# Fitting a nanobody to a GyrI-like domain

How does a binder grip a surface that is partly greasy and partly charged? This site on a GyrI-like small molecule binding domain-containing protein from Actinoplanes combines hydrophobic strand residues with histidines, tyrosines, glutamates and arginines. Covering the nonpolar parts is generally favorable, but polar groups that lose their water need new partners.

Target sequence: MEWLVMDEPRQDDDVAAVCIGGNSEAEVFNRAAQWIAKNDGSVEIQALHWQRVSRQPYPGRPVFEMHIYFEPQ

Starting nanobody (VHH): QVQLQESGGGLVQAGGSLRLSCAASERDFGIATMGWFRQAPGREREFLAQIYWSDGGTYYAESVKDRTTISRDNAKNTVYLEMNNLNADDTGIYFCAAEALDPRDPGELETYWGQGTQVTVSS

Folding the sequences together gives this model.
Amino acid sequence: MEWLVMDEPRQDDDVAAVCIGGNSEAEVFNRAAQWIAKNDGSVEIQALHWQRVSRQPYPGRPVFEMHIYFEPQ
Amino acid sequence: QVQLQESGGGLVQAGGSLRLSCAASERDFGIATMGWFRQAPGREREFLAQIYWSDGGTYYAESVKDRTTISRDNAKNTVYLEMNNLNADDTGIYFCAAEALDPRDPGELETYWGQGTQVTVSS
């Protein structure tokens, strides 16, 4: 299981986040589902944020993203 | 705020390989991606490779993908760049970059850069 977690909790309800990117909506949703399945029981999902990045900062950067906000258990 | 420290640069002979490391201080925020760029004298900074921290998905610049590998070590918060079959055109400053999420500002990514490490390929 891999996500970025604060080394020291700041408060009891601190929230972490991961970013899942891809070249299509379907790719992102499939990968997000796999991430959630791998972390079932280890995280409490608080929010999902979907976006299409309007400016590609360099050629080849995936523009579809889902950000998953969660509390580590 | 991410602090990034590159290492592994130096002088390399043509036909050889390089392996660069970049350690991230993740204690302060959430990393979305890490990646490598380079800049040759008189040229613009060039994207090389990127890895998503969530699941290890990788993306490469077409010009180098056949001889380049980006990887990570979860235990060390470290991303690596390996590039083989070097030539003089690979000389330049190699930069580590990270895109980070702040859960308090949803949807926003901020980019952080390392100081860079010089790679010089002798002919």

All structures and binding effects here come from computation rather than experiment. Residues are numbered sequentially along each chain, without an antibody numbering scheme. Each trial mutates the current lead, meaning the best design so far.

## 1. What do Y52V and G57L do together?

In the binder's CDR2, Tyr52 lies against target Cys19, Gly21 and Pro62, while Gly57 grazes target Arg31.

Prediction: The modelled interaction gets weaker, and the starting design stays. Val52 reaches only Pro62, and Leu57 finds no stable contact. The pose shifts, and binder Tyr59 loses its hydrogen bonds to target Glu27 and Arg31. Removing the broad ring may be responsible, though neither mutation is isolated.

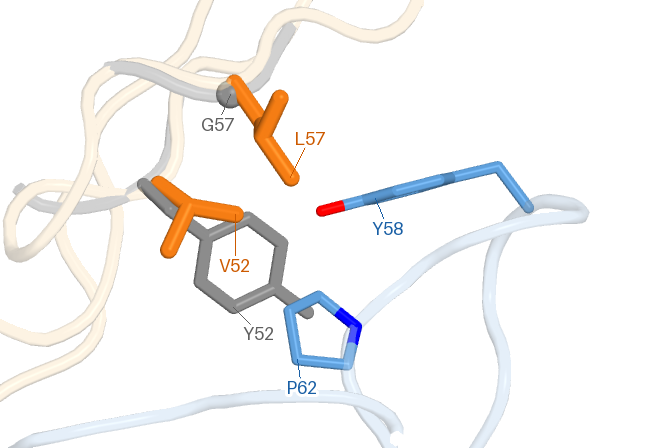
Y52V and G57L near target Tyr58 and Pro62, with the old binder laid onto the new pose, old side chains gray, new ones orange and target residues blue. The close-ups each come from a single predicted structure, whose polar contacts are dashed; a bond that most other predictions lack is treated as absent in the text.

## 2. What does a methyl group do in G57A?

Binder Gly57, which has no side chain, makes only glancing contact with Arg31 on a target helix.

Prediction: Predicted affinity rises, and G57A joins the current lead. Ala57 still only brushes Arg31, so contacts do not explain the gain. Alanine may steady CDR2 by restricting its backbone.

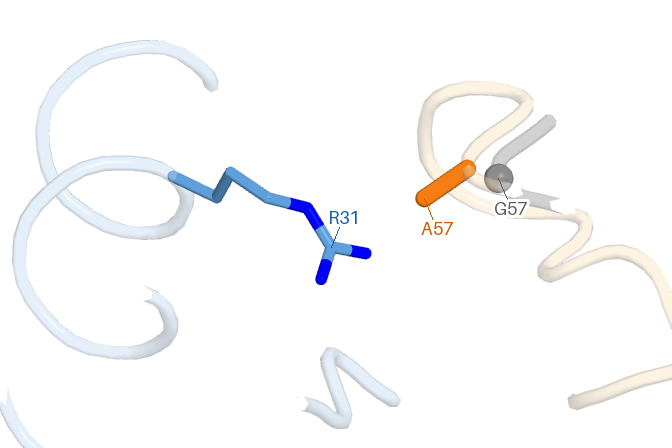
G57A beside target Arg31.

## 3. How do Y52L and Y59M fare?

Binder Tyr52 covers target Cys19, Ile20, Gly21 and Pro62 and hydrogen-bonds to Arg61. Binder Tyr59 also touches Pro62 and hydrogen-bonds to target Glu27, Arg31 and the Gly21 backbone.

Prediction: The pair is predicted to be very harmful and is dropped. The variant cannot be placed reliably on the target. Losing two rings and their hydroxyls at once probably removes too much support.

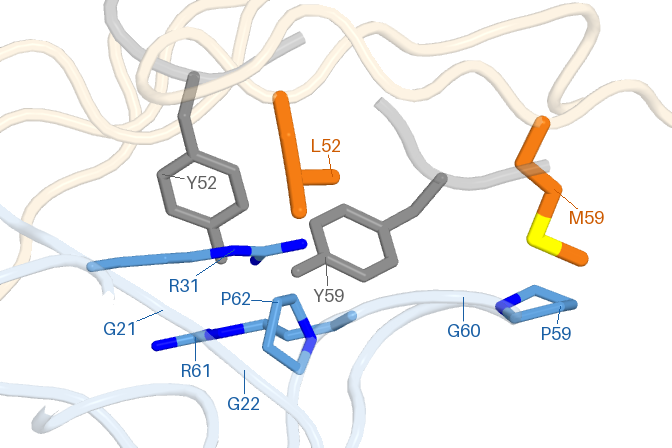
Y52L and Y59M with target residues including Gly21, Arg31, Arg61 and Pro62.

## 4. What happens when D55N removes a charge?

Asp55 in the binder's CDR2 forms a salt bridge with target Arg31. Asparagine is similar in shape but neutral.

Prediction: Predicted affinity falls sharply, so Asp55 stays. Asn55 merely skims target Ile20 and Arg31, and binder Tyr59 loses its bond to target Glu27. With size nearly unchanged, the negative charge is probably what matters.

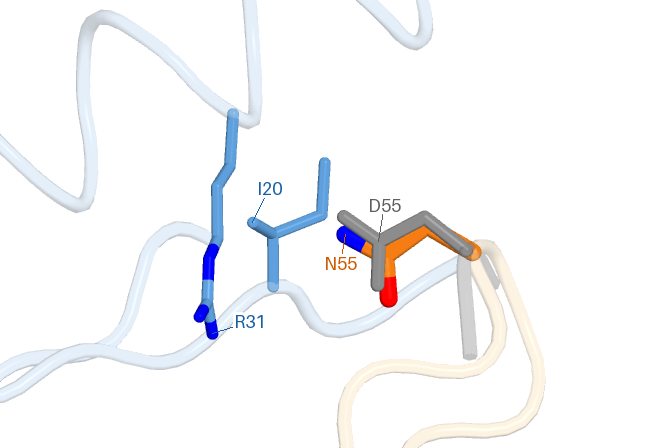
D55N beside target Ile20 and Arg31.

## 5. What comes of A32M and D55W?

Both mutations add bulk. Binder Ala32, in CDR1, rests on target Cys19, while Asp55 pairs with target Arg31.

Prediction: This combination is expected to hurt badly and is set aside. No trustworthy pose emerges. Tryptophan cannot make the salt bridge, which fits the D55N result, although Met32 may contribute too.

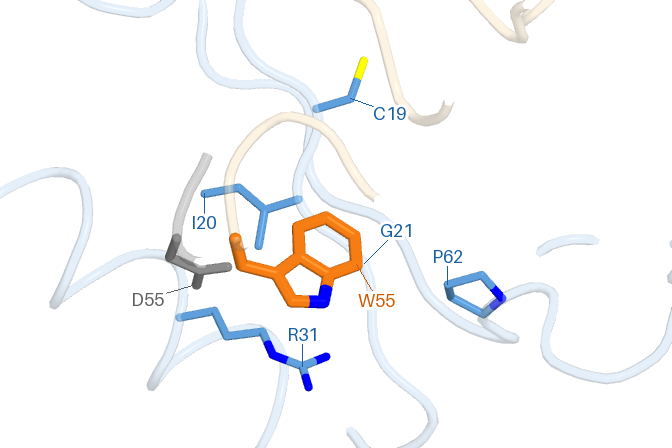
D55W among target Cys19, Ile20, Gly21, Arg31 and Pro62.

## 6. How does the binder respond to F29Y and A57G?

Binder Phe29, in CDR1, lightly touches target Ala17, and Ala57 does the same to target Arg31.

Prediction: Predicted affinity decreases, leaving the current lead unchanged. Tyr29 settles against target Ala16, and Gly57 remains at the edge of Arg31. Undoing the mutation from trial 2 is the simplest explanation, while the effect of Tyr29 alone is unknown.

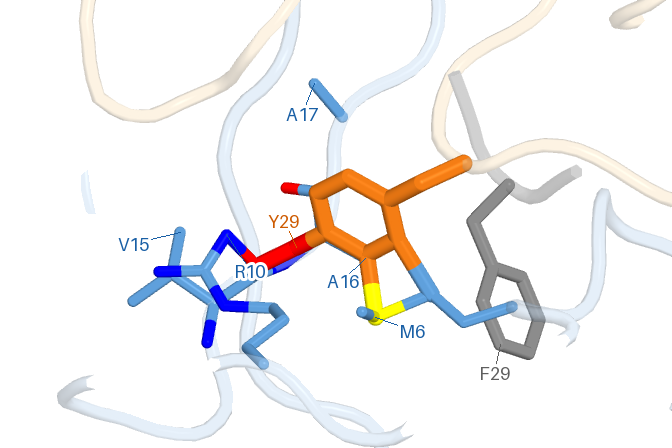
F29Y near target Val15, Ala16 and Ala17, with the old binder laid onto the new pose.

## 7. What is the effect of A32T with A57P?

Binder Ala32 contacts target Cys19, and Ala57 grazes target Arg31. Threonine adds a branch, while proline constrains the backbone.

Prediction: The pair is predicted to be harmful, and both alanines stay. Thr32 keeps the Cys19 contact and Pro57 presses on Arg31, but the binder loses contacts with target Val18, Arg61 and His67. These local changes may disturb the fit elsewhere.

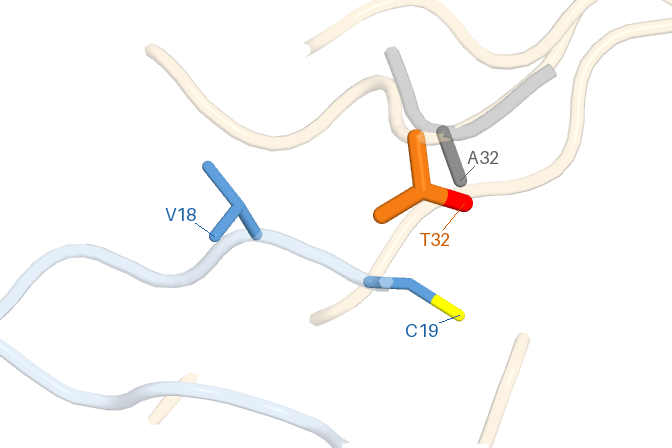
A32T beside target Val18 and Cys19.

## 8. What do P106I and L109Q change in CDR3?

Both binder residues face the target's strands, where Pro106 sits on target Tyr69 and Leu109 on target His67.

Prediction: The modelled interaction gets stronger, and both mutations enter the current lead. Ile106 spans target Ala47, His49 and Tyr69, while Gln109 hydrogen-bonds to target Gln51 and His67. The pose shifts, with binder Gln50 switching its hydrogen bond from target Tyr58 to Arg61. Wider packing and an amide suited to polar neighbors could both contribute.

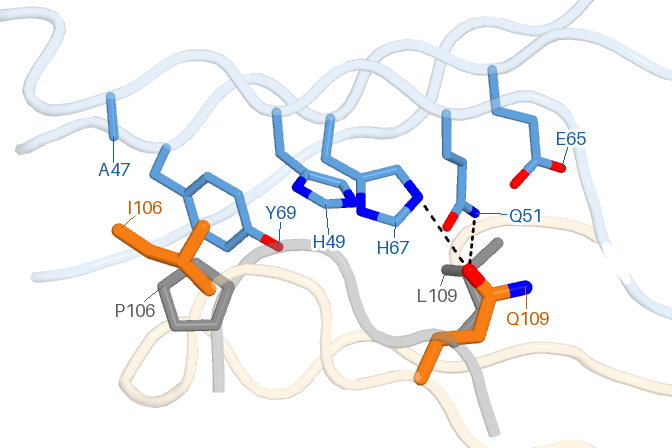
P106I and L109Q near target Ala47, His49, Gln51, His67 and Tyr69, with the old binder laid onto the new pose.

## 9. What follows from F29S and Y59P?

Binder Phe29 now has no lasting target contact. Binder Tyr59 hydrogen-bonds to target Glu27, Arg31 and the Gly21 backbone, and leans on Glu27 and Pro62.

Prediction: Predicted affinity increases, and both mutations are carried forward. Ser29 makes no stable contact, and binder Pro59 keeps only Pro62. Framework Arg45 gains contact with target Tyr58, but the contacts do not readily explain a gain despite the lost hydrogen bonds. Perhaps those bonds hardly repay the cost of displacing water, or proline steadies the backbone.

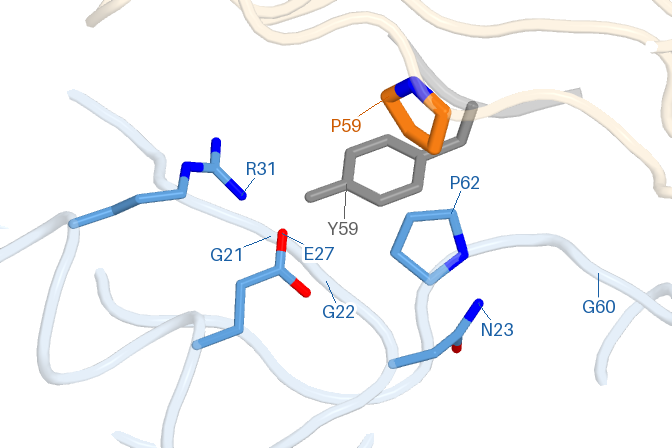
Y59P with target residues including Gly21, Glu27, Arg31 and Pro62.

## 10. How do the aromatics in D55Y and L101W fare?

Binder Asp55 pairs with target Arg31, while Leu101 in CDR3 nestles against target Ala17, Val18 and His67.

Prediction: The modelled interaction gets much weaker, and neither mutation is kept. The pose is too uncertain to read contacts from. Loss of the Asp55 charge is again a likely cause, possibly compounded by the bulk of Trp101.

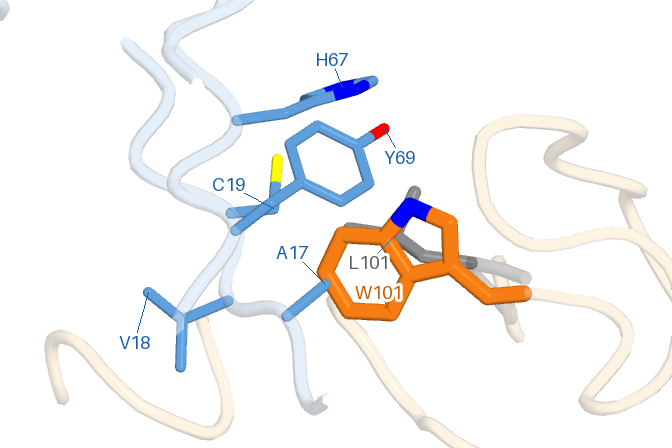
L101W near target Ala17, Val18, Cys19, His67 and Tyr69, with the variant laid onto the earlier design's pose.

## 11. What does adding a side chain do in G107I?

Gly107 in the binder's CDR3 hydrogen-bonds through its backbone to target Tyr69.

Prediction: The mutation is expected to hurt, so glycine remains. Ile107 has no persistent target contact, and the backbone bond to Tyr69 passes to binder Ile106. Glycine may permit a loop shape that a branched residue disfavors.

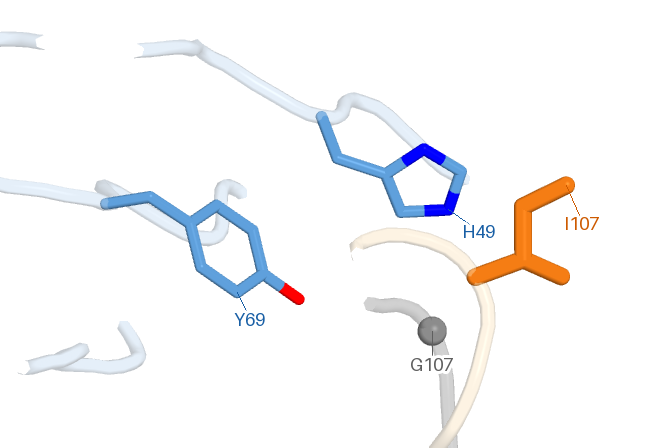
G107I beside target His49 and Tyr69.

## 12. What happens with Y52V and D105A?

Binder Tyr52 lies across target Cys19, Ile20, Gly21 and Pro62. Asp105 in CDR3 just reaches target Tyr69.

Prediction: Predicted affinity falls steeply, and the current lead stands. Val52 retains only Pro62, while Ala105 still skims Tyr69. The pose shifts, and framework Phe37 and Arg45 come off target Tyr58. As in trial 1, valine seems too short to replace the ring, though D105A may share the blame.

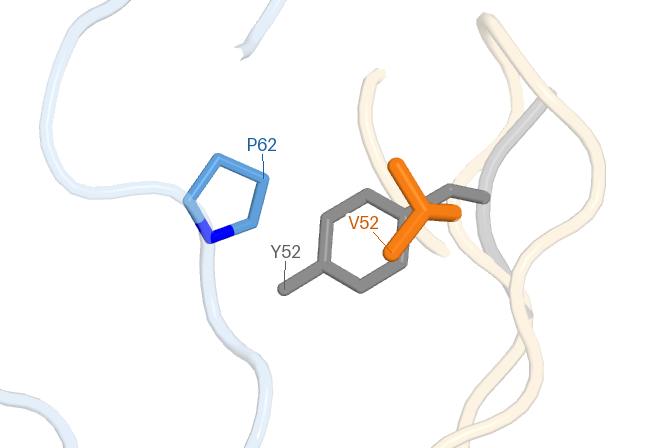
Y52V beside target Pro62, with the old binder laid onto the new pose.

## 13. How does E99Y play out between two charges?

Glu99 in the binder's CDR3 forms a salt bridge with target Arg61 but also sits near the negative charge of target Glu65.

Prediction: This mutation is predicted to be strongly harmful and is discarded. Tyr99 contacts target Cys19 and Glu65 and hydrogen-bonds to Glu65 and His67. However, the salt bridge is gone, and framework Phe37 and Phe47 both lose Arg61. Glu99 may hold that arginine where the two rings can pack against it.

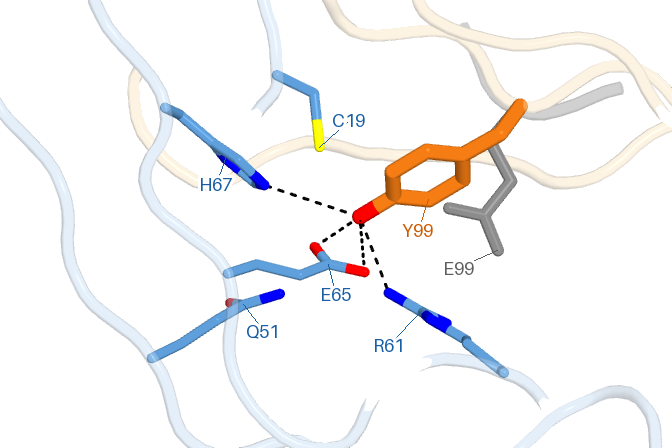
E99Y among target Cys19, Gln51, Arg61, Glu65 and His67.

## 14. What results from Y52E and P103M?

Binder Tyr52 covers target Cys19 through Gly21 and Pro62, while Pro103 in CDR3 rests on target Val15 and Ala16.

Prediction: Predicted affinity decreases greatly, so neither mutation is adopted. Glu52 touches only Pro62, and Met103 meets target Ala16 and Ala17 in a shifted pose. A charged side chain is probably a poor match for the largely nonpolar patch under Tyr52, although the two effects cannot be separated.

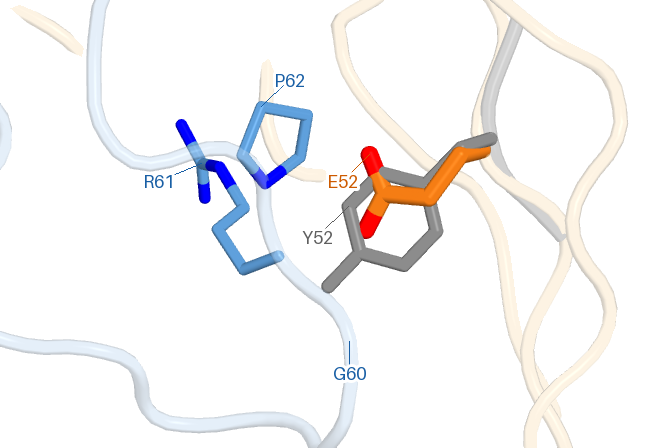
Y52E near target Gly60, Arg61 and Pro62, with the old binder laid onto the new pose.

## 15. What do A57V and R104K bring?

Binder Ala57 brushes target Arg31, and Arg104 in CDR3 lies against target Asp12.

Prediction: The pair is expected to hurt substantially and is dropped. Val57 sits against Arg31, while Lys104 leaves Asp12 and only grazes target Gln11. Framework Phe37 also loses target Arg61. Lysine's shorter reach or valine's branching could matter, but these modest contact changes do not fully explain so large an effect.

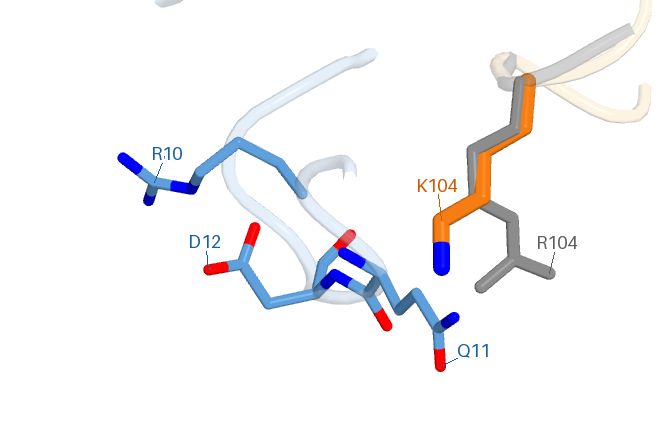
R104K near target Arg10, Gln11 and Asp12.

## 16. How do L101W and P103L affect the strand contacts?

Binder Leu101 touches target Ala17, Val18 and His67, and Pro103 touches target Val15 and Ala16.

Prediction: The modelled interaction weakens, and the current lead is retained. Trp101 keeps leucine's partners and adds target Cys19, but Leu103 holds no stable contact. The pose shifts, and binder Ile106 loses target Ala47 and His49. Added bulk or the missing proline may reshape CDR3.

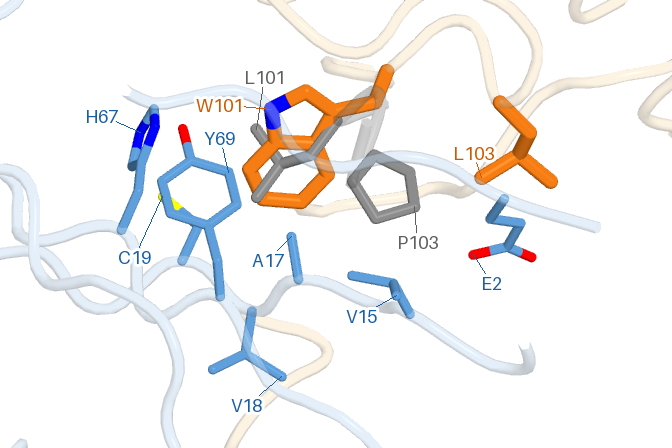
L101W and P103L with target residues including Val15, Ala17, Val18, Cys19 and His67.

## What does this target want from a binder?

The best design comes from trial 9 and carries F29S, G57A, Y59P, P106I and L109Q. Its predicted binding is far better than the starting nanobody's, and its interface is modelled with confidence.

Final sequence: QVQLQESGGGLVQAGGSLRLSCAASERDSGIATMGWFRQAPGREREFLAQIYWSDGATPYAESVKDRTTISRDNAKNTVYLEMNNLNADDTGIYFCAAEALDPRDIGEQETYWGQGTQVTVSS

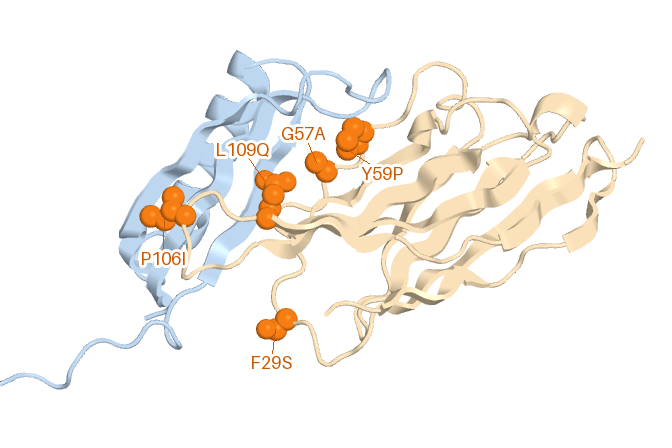
The whole final complex, with the target pale blue, the binder pale orange and side chains that differ from the start as orange spheres.

The predictions favor acidic partners for the target's arginines: binder Asp55 for Arg31 and binder Glu99 for Arg61. Single mutations support both. They also favor a broad aromatic at binder position 52, since every variant lacking that tyrosine fares worse, though each carries a second mutation. Framework Phe37, Arg45 and Phe47 add packing against the target loop bearing Tyr58 and Arg61.

Along the target's strands, the favored binder offers nonpolar Leu101, Pro103 and Ile106, a polar Gln109 for target Gln51, and Gly107 for a backbone bond to target Tyr69. Binder Arg104 reaches target Asp12. In CDR2, alanine is preferred to glycine at position 57, and proline serves at 59, at least alongside Ser29.

The predictions argue against neutralizing either salt bridge, shrinking binder Tyr52 or putting a bulky residue at 107. Larger residues at binder positions 32, 57, 101 and 103 also look unpromising, though they appear only in paired mutations. A new contact is best judged by what it displaces elsewhere in the modelled interface.